The target is a nucleotidyltransferase domain-containing protein from Actinomycetota.

Target sequence: MEMNSKQVRAALREAGVGVAYLFGSRARADARPDSDVDIGLLLDEPLGLMGELRLATRISEALQVADVDVVDLSRAPLGLRGRVVQEGRLLLDDDPNRRVAFEVRTRMQYFDEHPTLQRLARAHIAHVAERGLNG

Starting minibinder sequence: DIFRSPRFRRLFGSDRDYRRFLELADIFRREGDIEPFERFLYEKRRRGEPFSFRRIQRFIREDPFFRRFLE

Predicted structure:
């Protein structure tokens, strides 16, 4: 089952999610069929624990995969957000302005401690802004 | 409450998983029947298996009583 399947996107939309990423081991090329599925969400309002569990269950059933976890990136620590921006793969982008704002803010915050990397990130962001992001 | 003891906390690999477990346990206590959930946890501890929230999610999905909370 493809991670970008129509069923996965439908589950995300029904939960009110406009932007979602696959990250973790499944986003890397070395994923196995039994690898964990980690999905990051951009949310205005938190789903709460039970909302997260219901969404994870729907995605688990759509993918026929036992281990799905969803993570609220709007309320996540910077380290996790940075990992998603660096390693993640876009699953749903119904709100491109929100997605771009999240990615730009996360890259700027992540590279504040690394001036050389910050210069490279700014150049990349300017390039992306000129072309638009397609995910 | 044994779930809030330091010994019990050490069974989890992260604070996030532990906090989610405590919240879930509180939800199930309010519904009036936490015993099947406690039995699941006792069996995991007896078998020496590490605790993870993903395993707890799997148990809930597969248990006829607890699965209804996910629908």
């Amino acid at each position: 089952m493809e991670m970008n399947s129509k069923q996965v996107r439908a589950a995300l939309r029904e939960a009110g999610v406009g932007v979602a990423y696959l990250f973790g081991s499944r986003a890397r090329a070395d994923a196995r069929p039994d690898s964990d599925v980690d999905i990051g969400l951009l949310l205005d309002e938190p789903l709460g624990l039970m909302g997260e569990l219901r969404l994870a269950t729907r995605i688990s059933e759509a993918l026929q995969v036992a281990d799905v976890d969803v993570v609220d990136l709007s309320r996540a620590p910077l380290g996790l957000r940075g990992r998603v921006v660096q390693e993640g793969r876009l699953l749903l982008d119904d709100d491109p302005n929100r997605r771009v704002a999240f990615e730009v803010r996360t890259r700027m915050q992540y590279f504040d401690e690394h001036p050389t990397l910050q210069r490279l990130a700014r150049a990349h962001i300017a390039h992306v802004a000129e072309r638009g992001l397609n995910g | 409450d044994i779930f809030r003891s330091p010994r019990f906390r050490r069974l989890f690999g992260s604070d996030r998983d532990y906090r989610r477990f405590l919240e879930l346990a509180d939800i199930f206590r309010r519904e009036g029947d936490i015993e099947p959930f406690e039995r699941f946890l006792y069996e995991k501890r007896r078998r020496g298996e590490p605790f993870s929230f993903r395993r707890i999610q799997r148990f809930i999905r597969e248990d006829p009583f607890f699965r209804r909370f996910l629908e």

All structures here are modeled, so every effect on binding is a prediction rather than a measurement.

Trial 1 makes the binder mutations R16N and R61T. R16, in helix 2, forms a salt bridge with target D69 and a hydrogen bond to the backbone of target V70. R61, in helix 4, rests on target T57 and hydrogen-bonds to the backbone of target A66. The variant is predicted to be a worse binder, and the starting design remains the parent sequence. No reliable pose emerges, perhaps because the shorter, neutral side chains cannot reach the arginines' partners.

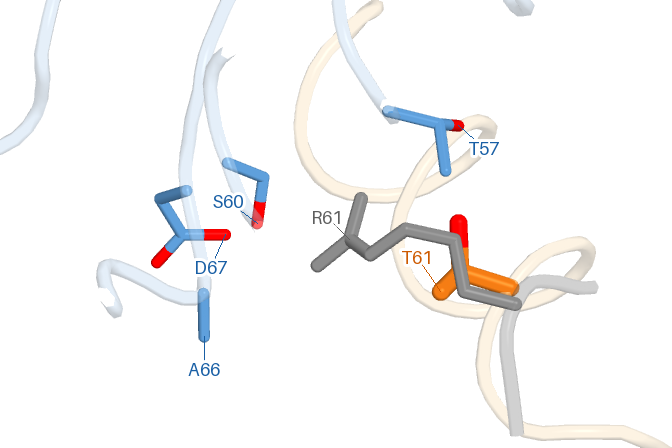
R61T near target T57, S60, A66 and D67, with the old side chain gray, the new one orange and target residues blue. Throughout, dashed lines are the polar contacts of just the one model drawn; a bond that most other predictions lack is treated as absent in the text.

Trial 2 combines R16F with Q57I. R16 pairs with target D69, while Q57 touches target L53 and hydrogen-bonds to the backbone of target V68. With both installed, the design is predicted to be a far superior binder, and it becomes the parent sequence. F16 lies against target V71, A76, P77 and L80, and I57 retains the contact with target L53. Covering that nonpolar patch with an aromatic ring plausibly outweighs the lost polar bonds, although I57 may contribute too.

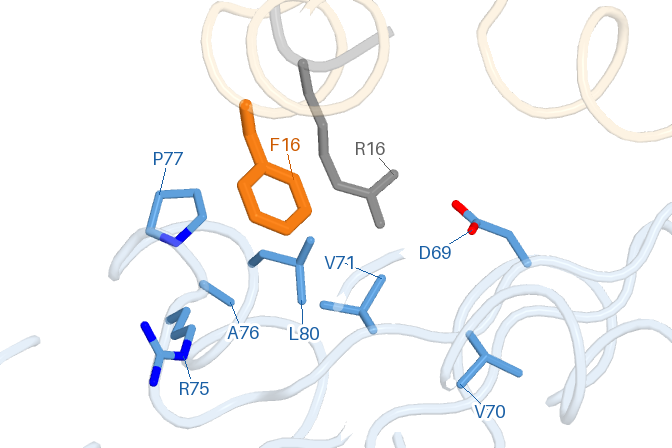
R16F among target D69, V71, A76, P77 and L80.

Trial 3 introduces R61S and R67Q. R61 now contacts target A56 and hydrogen-bonds to target T57 and the backbone of target A66 and V68; R67, in helix 5, pairs with target E61. In silico, these mutations should lower affinity sharply, and they are dropped. The binder has no dependable placement. Serine is probably too short to maintain the hydrogen bonds, and glutamine lacks the charge for a salt bridge.

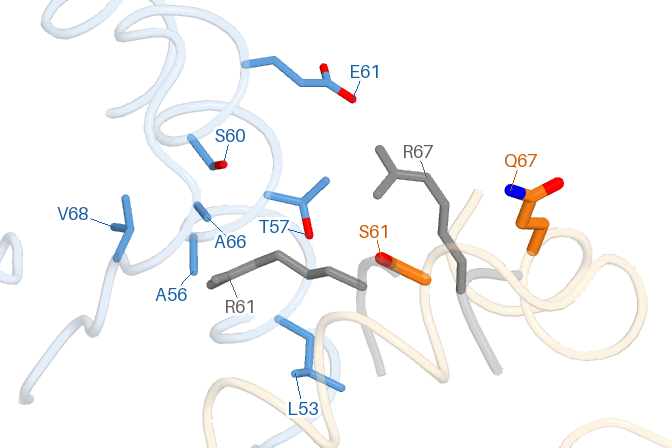
R61S and R67Q near target A56, T57, E61, A66 and V68.

Trial 4 makes R55S and E62W in helix 4. R55 forms a salt bridge with target D67, whereas E62 has no lasting contact. The mutations boost predicted affinity, and both enter the parent sequence. S55 has no steady partner and W62 only grazes target A66, but binder R54 gains salt bridges to target D67 and D69, and binder D17 no longer sits near the like charge of target D69. The benefit may therefore be indirect.

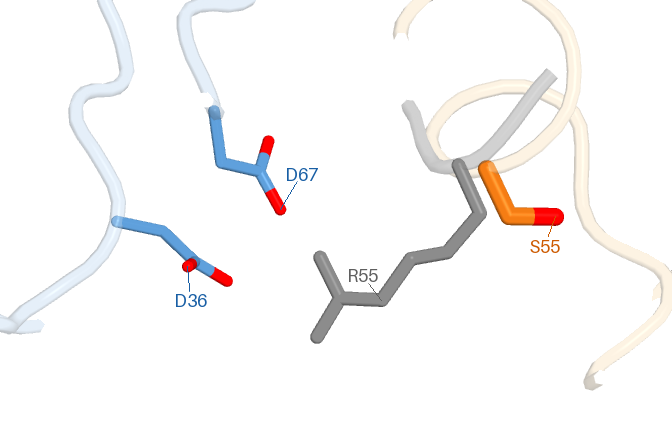
R55S beside target D36 and D67.

Trial 5 tests R58E and F69D. R58 leans on target A66, and the backbone of F69 hydrogen-bonds to target R54. The predicted result is a much poorer binder than the parent sequence, which is retained. No clear pose is found. Added negative charge may be unwelcome near this acidic surface, or losing the ring may unsettle binder helix 5.

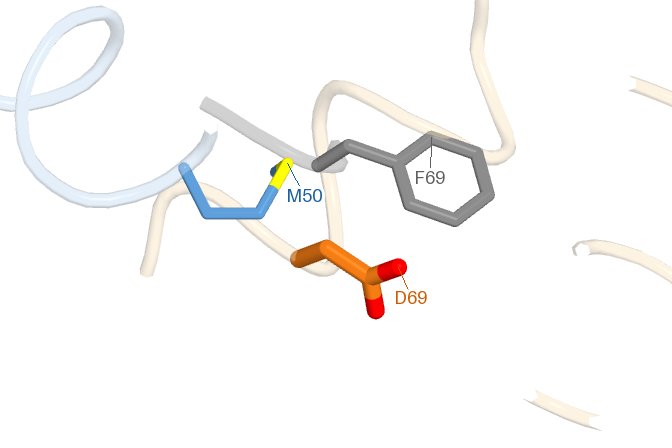
F69D with target M50.

Trial 6 applies F16R and W62E, restoring two starting residues. F16 covers the nonpolar patch, and W62 brushes target A66. Modeled engagement of the target wanes greatly, so neither is adopted. R16 touches only target V71, binder R54 loses its bridges to target D67 and D69, and binder E23 loses one to target R75. Uncovering the patch is a likely cause, though this pair cannot establish it.

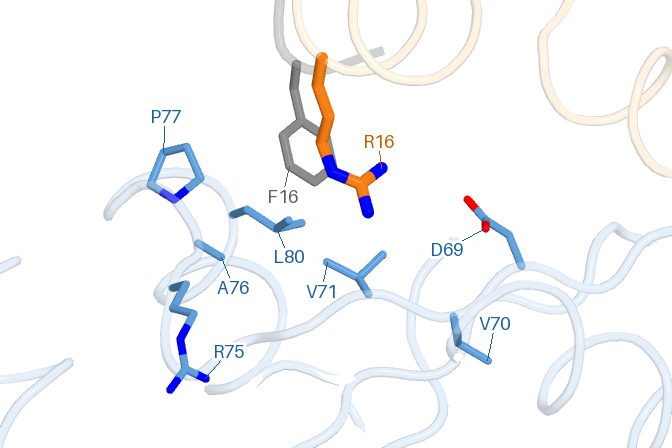
F16R among target V71, R75, A76, P77 and L80.

Trial 7 places R20G and E23R in helix 2. R20 pairs with target D69 and hydrogen-bonds to the backbone of target V70; E23 touches target L49 and pairs with target R75. The prediction is a far worse binder, and the variant is discarded. Its pose is uncertain, but glycine could both remove a salt bridge and loosen the helix, while R23 would face a positive charge.

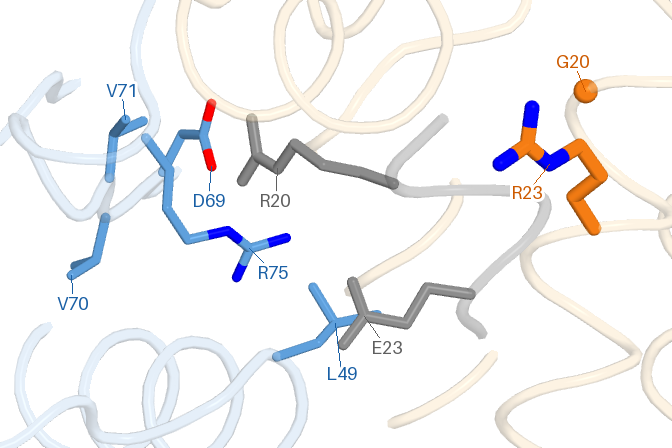
R20G and E23R, overlaid on the parent's pose, near target L49, D69, V70 and R75.

Trial 8 joins F16R to R54E. F16 occupies the nonpolar patch, while binder R54 bridges to target D38, D67 and D69 and hydrogen-bonds to the backbone of target V37. With these installed, the binder is expected to prove far inferior, and the parent sequence stands. No convincing complex forms. Besides the loss of the ring, a glutamate among aspartates would probably be repelled.

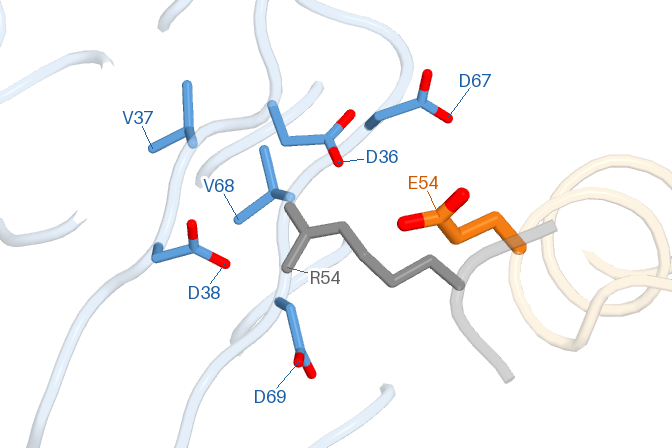
R54E near target D36, D38, D67 and D69.

Trial 9 makes F53Y and R54F. F53 sits against target L53, and binder R54 engages the aspartate cluster. In silico, the pair should lower affinity greatly, and it is set aside. The model settles on no pose. Phenylalanine cannot replace the salt bridges, and the tyrosine hydroxyl may suit a nonpolar contact poorly.

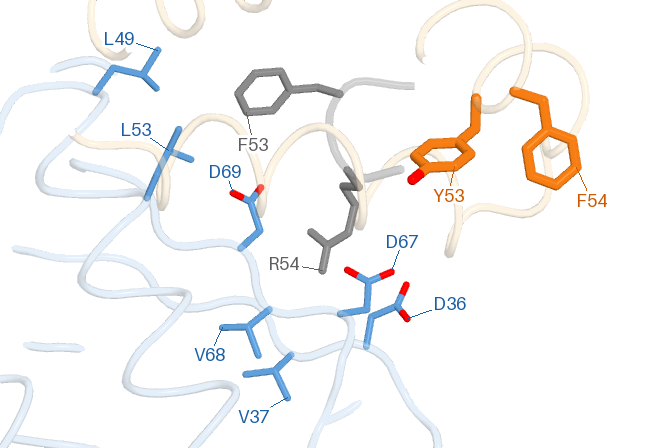
R54F and F53Y, overlaid on the parent's pose, near target D36, L53, D67 and D69.

Trial 10 introduces R20K and L24V. R20 bonds to target D69 and V70, and L24 lightly touches target L49, M50 and L53. The mutations severely compromise predicted affinity and are not kept. Although both are conservative, the binder cannot be placed reliably. Lysine may not reproduce arginine's hydrogen-bond geometry, or the smaller, branched valine may weaken helix 2.

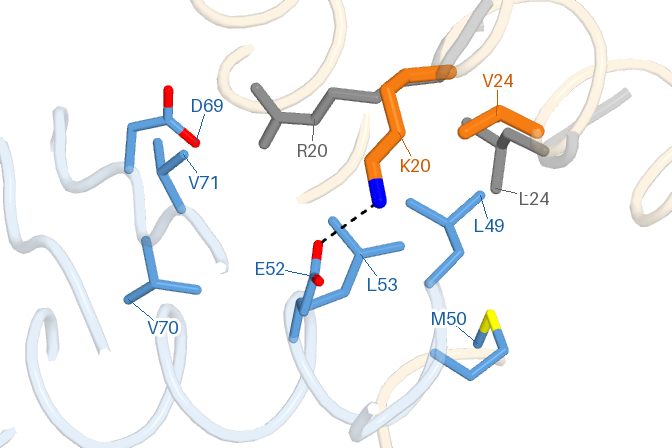
R20K and L24V near target L49, M50, L53, D69 and V70.

Trial 11 tests R20L and E23D, at the positions that pair with target D69 and R75, respectively. This variant is expected to bind far more poorly than the parent sequence, which stays. Its contacts are unresolved. Leucine cannot form a salt bridge, and aspartate keeps the charge but may lack the reach.

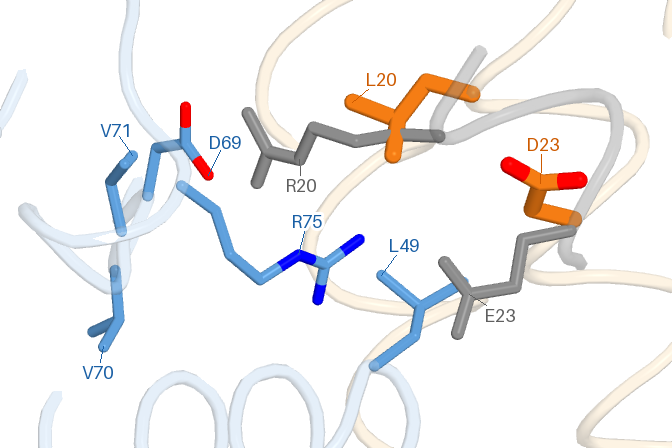
R20L and E23D, overlaid on the parent's pose, near target L49, D69 and R75.

Trial 12 combines E23V and R54K. E23 contacts target L49 and R75, and binder R54 spans the aspartate cluster. Predicted engagement weakens, and the pair is rejected. V23 still touches target L49 but forms no salt bridge. K54 bridges to target D36 and D38, giving up the bridges to target D67 and D69, and binder D17 again approaches target D69. Lysine's single amino group may serve the cluster less well than arginine's broad guanidinium group.

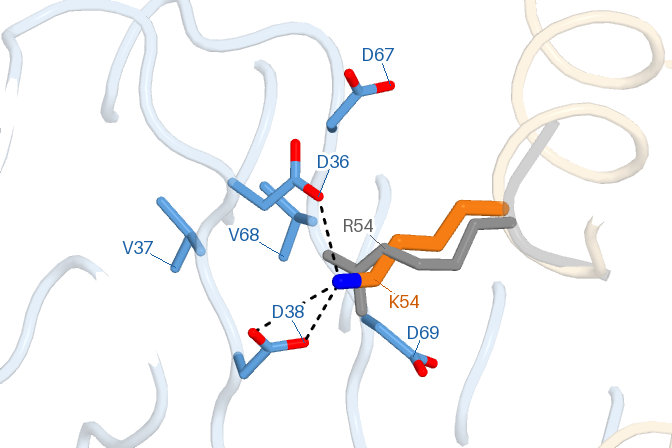
R54K among target D36, D38, D67 and D69.

Trial 13 pairs E23V with F69N. E23 bridges to target R75, and F69 bonds through its backbone to target R54. The variant is predicted to be a far worse binder and is dropped. V23 keeps its contact with target L49 but loses the bridge, while N69 preserves the backbone bond. The contacts explain the size of the decline only partly; the F69 ring may also support the binder's fold.

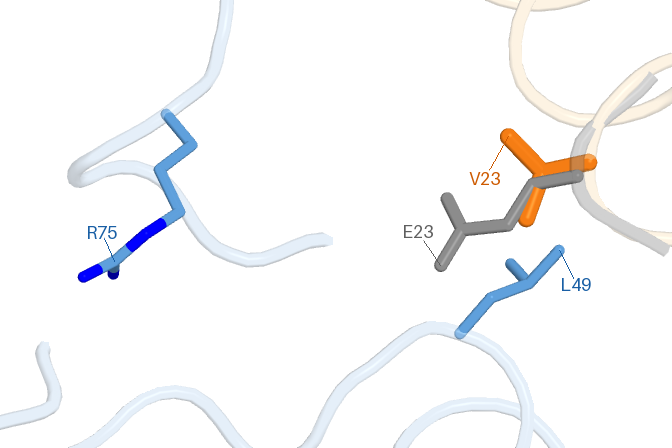
E23V beside target L49 and R75.

Trial 14 makes R20Y and A25D. R20 bonds to target D69 and V70, while A25 has no regular target partner. With both installed, the binder is expected to prove greatly inferior, so the parent sequence is unchanged. No trustworthy pose results, possibly because the salt bridge disappears as the binder gains negative charge.

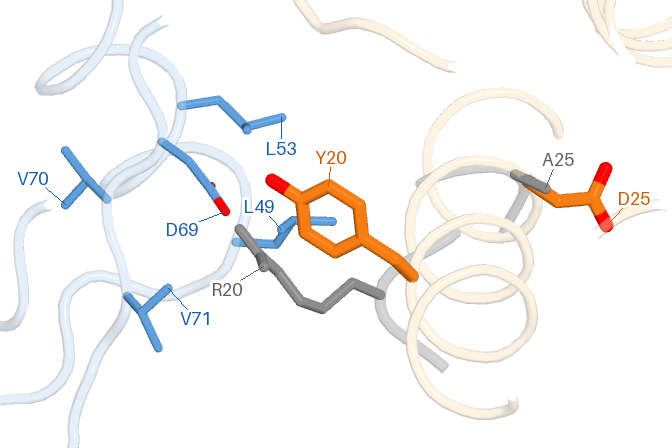
R20Y and A25D, overlaid on the parent's pose, near target L49, D69 and V70.

Trial 15 introduces D33E and W62E. D33, in helix 3, makes no steady target contact, and W62 skims target A66. In silico, the mutations should raise affinity, and both join the parent sequence. Neither glutamate holds a target contact. Binder R54 gains a contact with target D36, while R58 and R61 lose theirs with target A66 and S60, respectively. These shifts do not clearly explain the gain. W62 appears dispensable, however, which points to F16R as the main liability in trial 6.

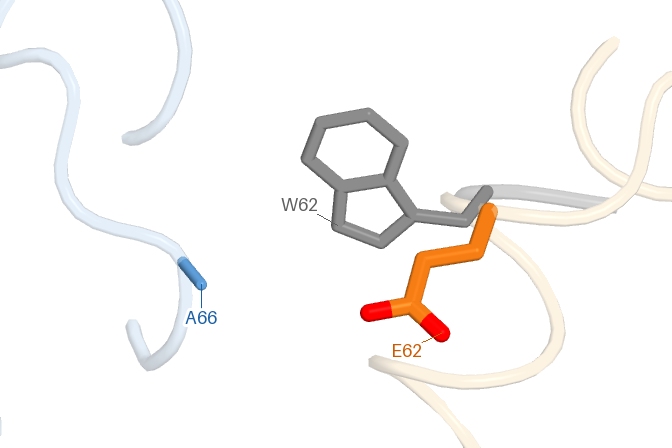
W62E beside target A66.

Trial 16 tests F16W and I27T. F16 covers target V71, A76, P77 and L80, and I27 lies on target L49 and M50. The mutations leave predicted affinity about the same and are not carried forward. W16 retains target A76 and P77, and T27 retains target M50. A different aromatic ring may shield enough of the patch, and position 27 seems to tolerate a smaller residue.

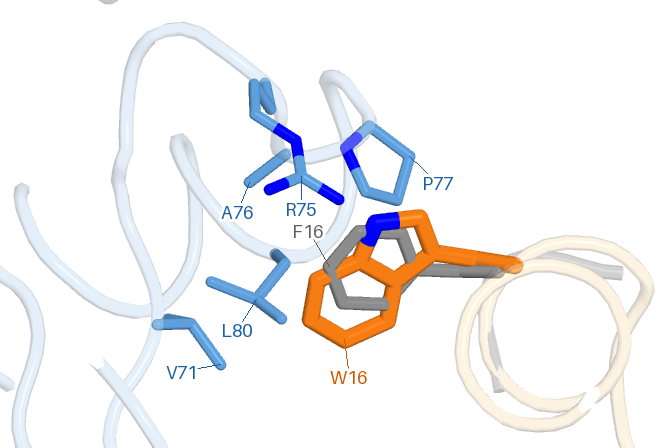
F16W among target V71, A76, P77 and L80.

Trial 17 makes R20H and I57V. R20 now touches target L49 while bridging to target D69, and I57 rests on target L53. The expected result is a much poorer binder than the parent sequence, which is kept. The pose is undetermined. Histidine, shorter and mostly neutral, probably cannot sustain the bridge, and valine offers less nonpolar surface.

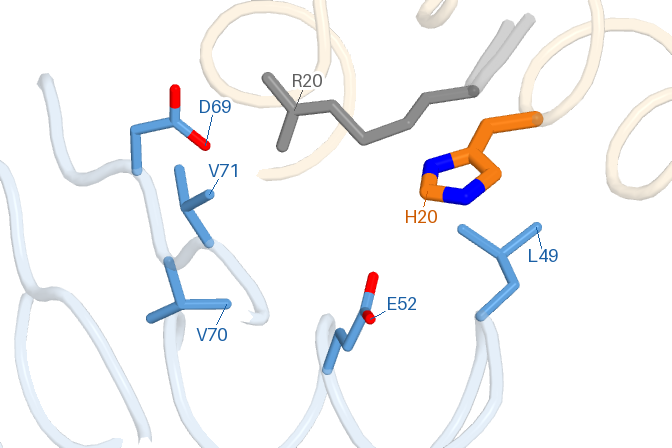
R20H near target L49, E52 and D69.

Trial 18 combines L24Y and R54L. L24 grazes target L49, M50 and L53, while binder R54 bridges to target D36, D38, D67 and D69. Modeled engagement falls steeply, and the variant is discarded. Y24 lies against target L49 and L53 and hydrogen-bonds to the former's backbone, but binder F53 loses contact with target L53. L54 touches target D36, D67 and D69 without balancing their charge, a cost that probably exceeds anything the tyrosine adds.

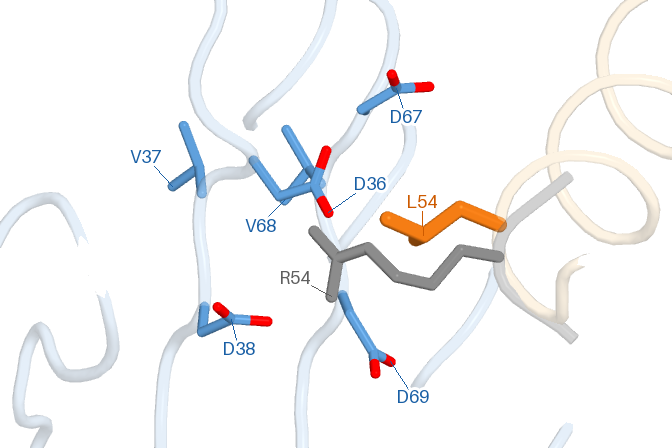
R54L among target D36, D38, D67 and D69.

The best design overall is that of trial 15, which is predicted to bind far better than the starting sequence. It carries R16F, D33E, R55S and Q57I, with position 62 returned to glutamate.

Final sequence: DIFRSPRFRRLFGSDFDYRRFLELADIFRREGEIEPFERFLYEKRRRGEPFSFRSIIRFIREDPFFRRFLE

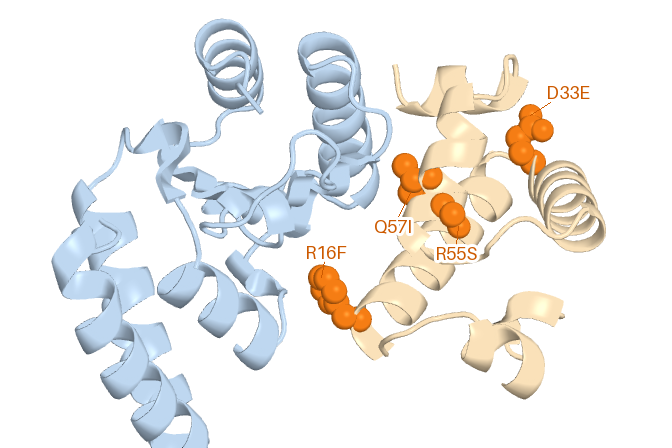
The final complex, with the target pale blue, the binder pale orange and side chains that differ from the start as orange spheres.

The predictions favor a binder that covers this target's nonpolar surfaces and meets its acidic residues with arginine. Because mutations come in pairs, the preference at each position is an inference. An aromatic residue at binder position 16 suits the patch of target V71, A76, P77 and L80. Nonpolar binder residues I27, F53, I57 and L70 cover the target helix bearing L49, M50 and L53, with some latitude at position 27.

Among the binder's charged residues, the predictions favor R54 in the cluster of target D36, D38, D67 and D69, R20 opposite target D69, and E23 opposite target R75. They also favor retaining R61 to reach target T57 and the nearby backbone, and R67 to pair with target E61. They disfavor variants that replace these arginines, even with lysine at 20 or 54, or that put arginine at 16 or a small polar residue in place of binder F69.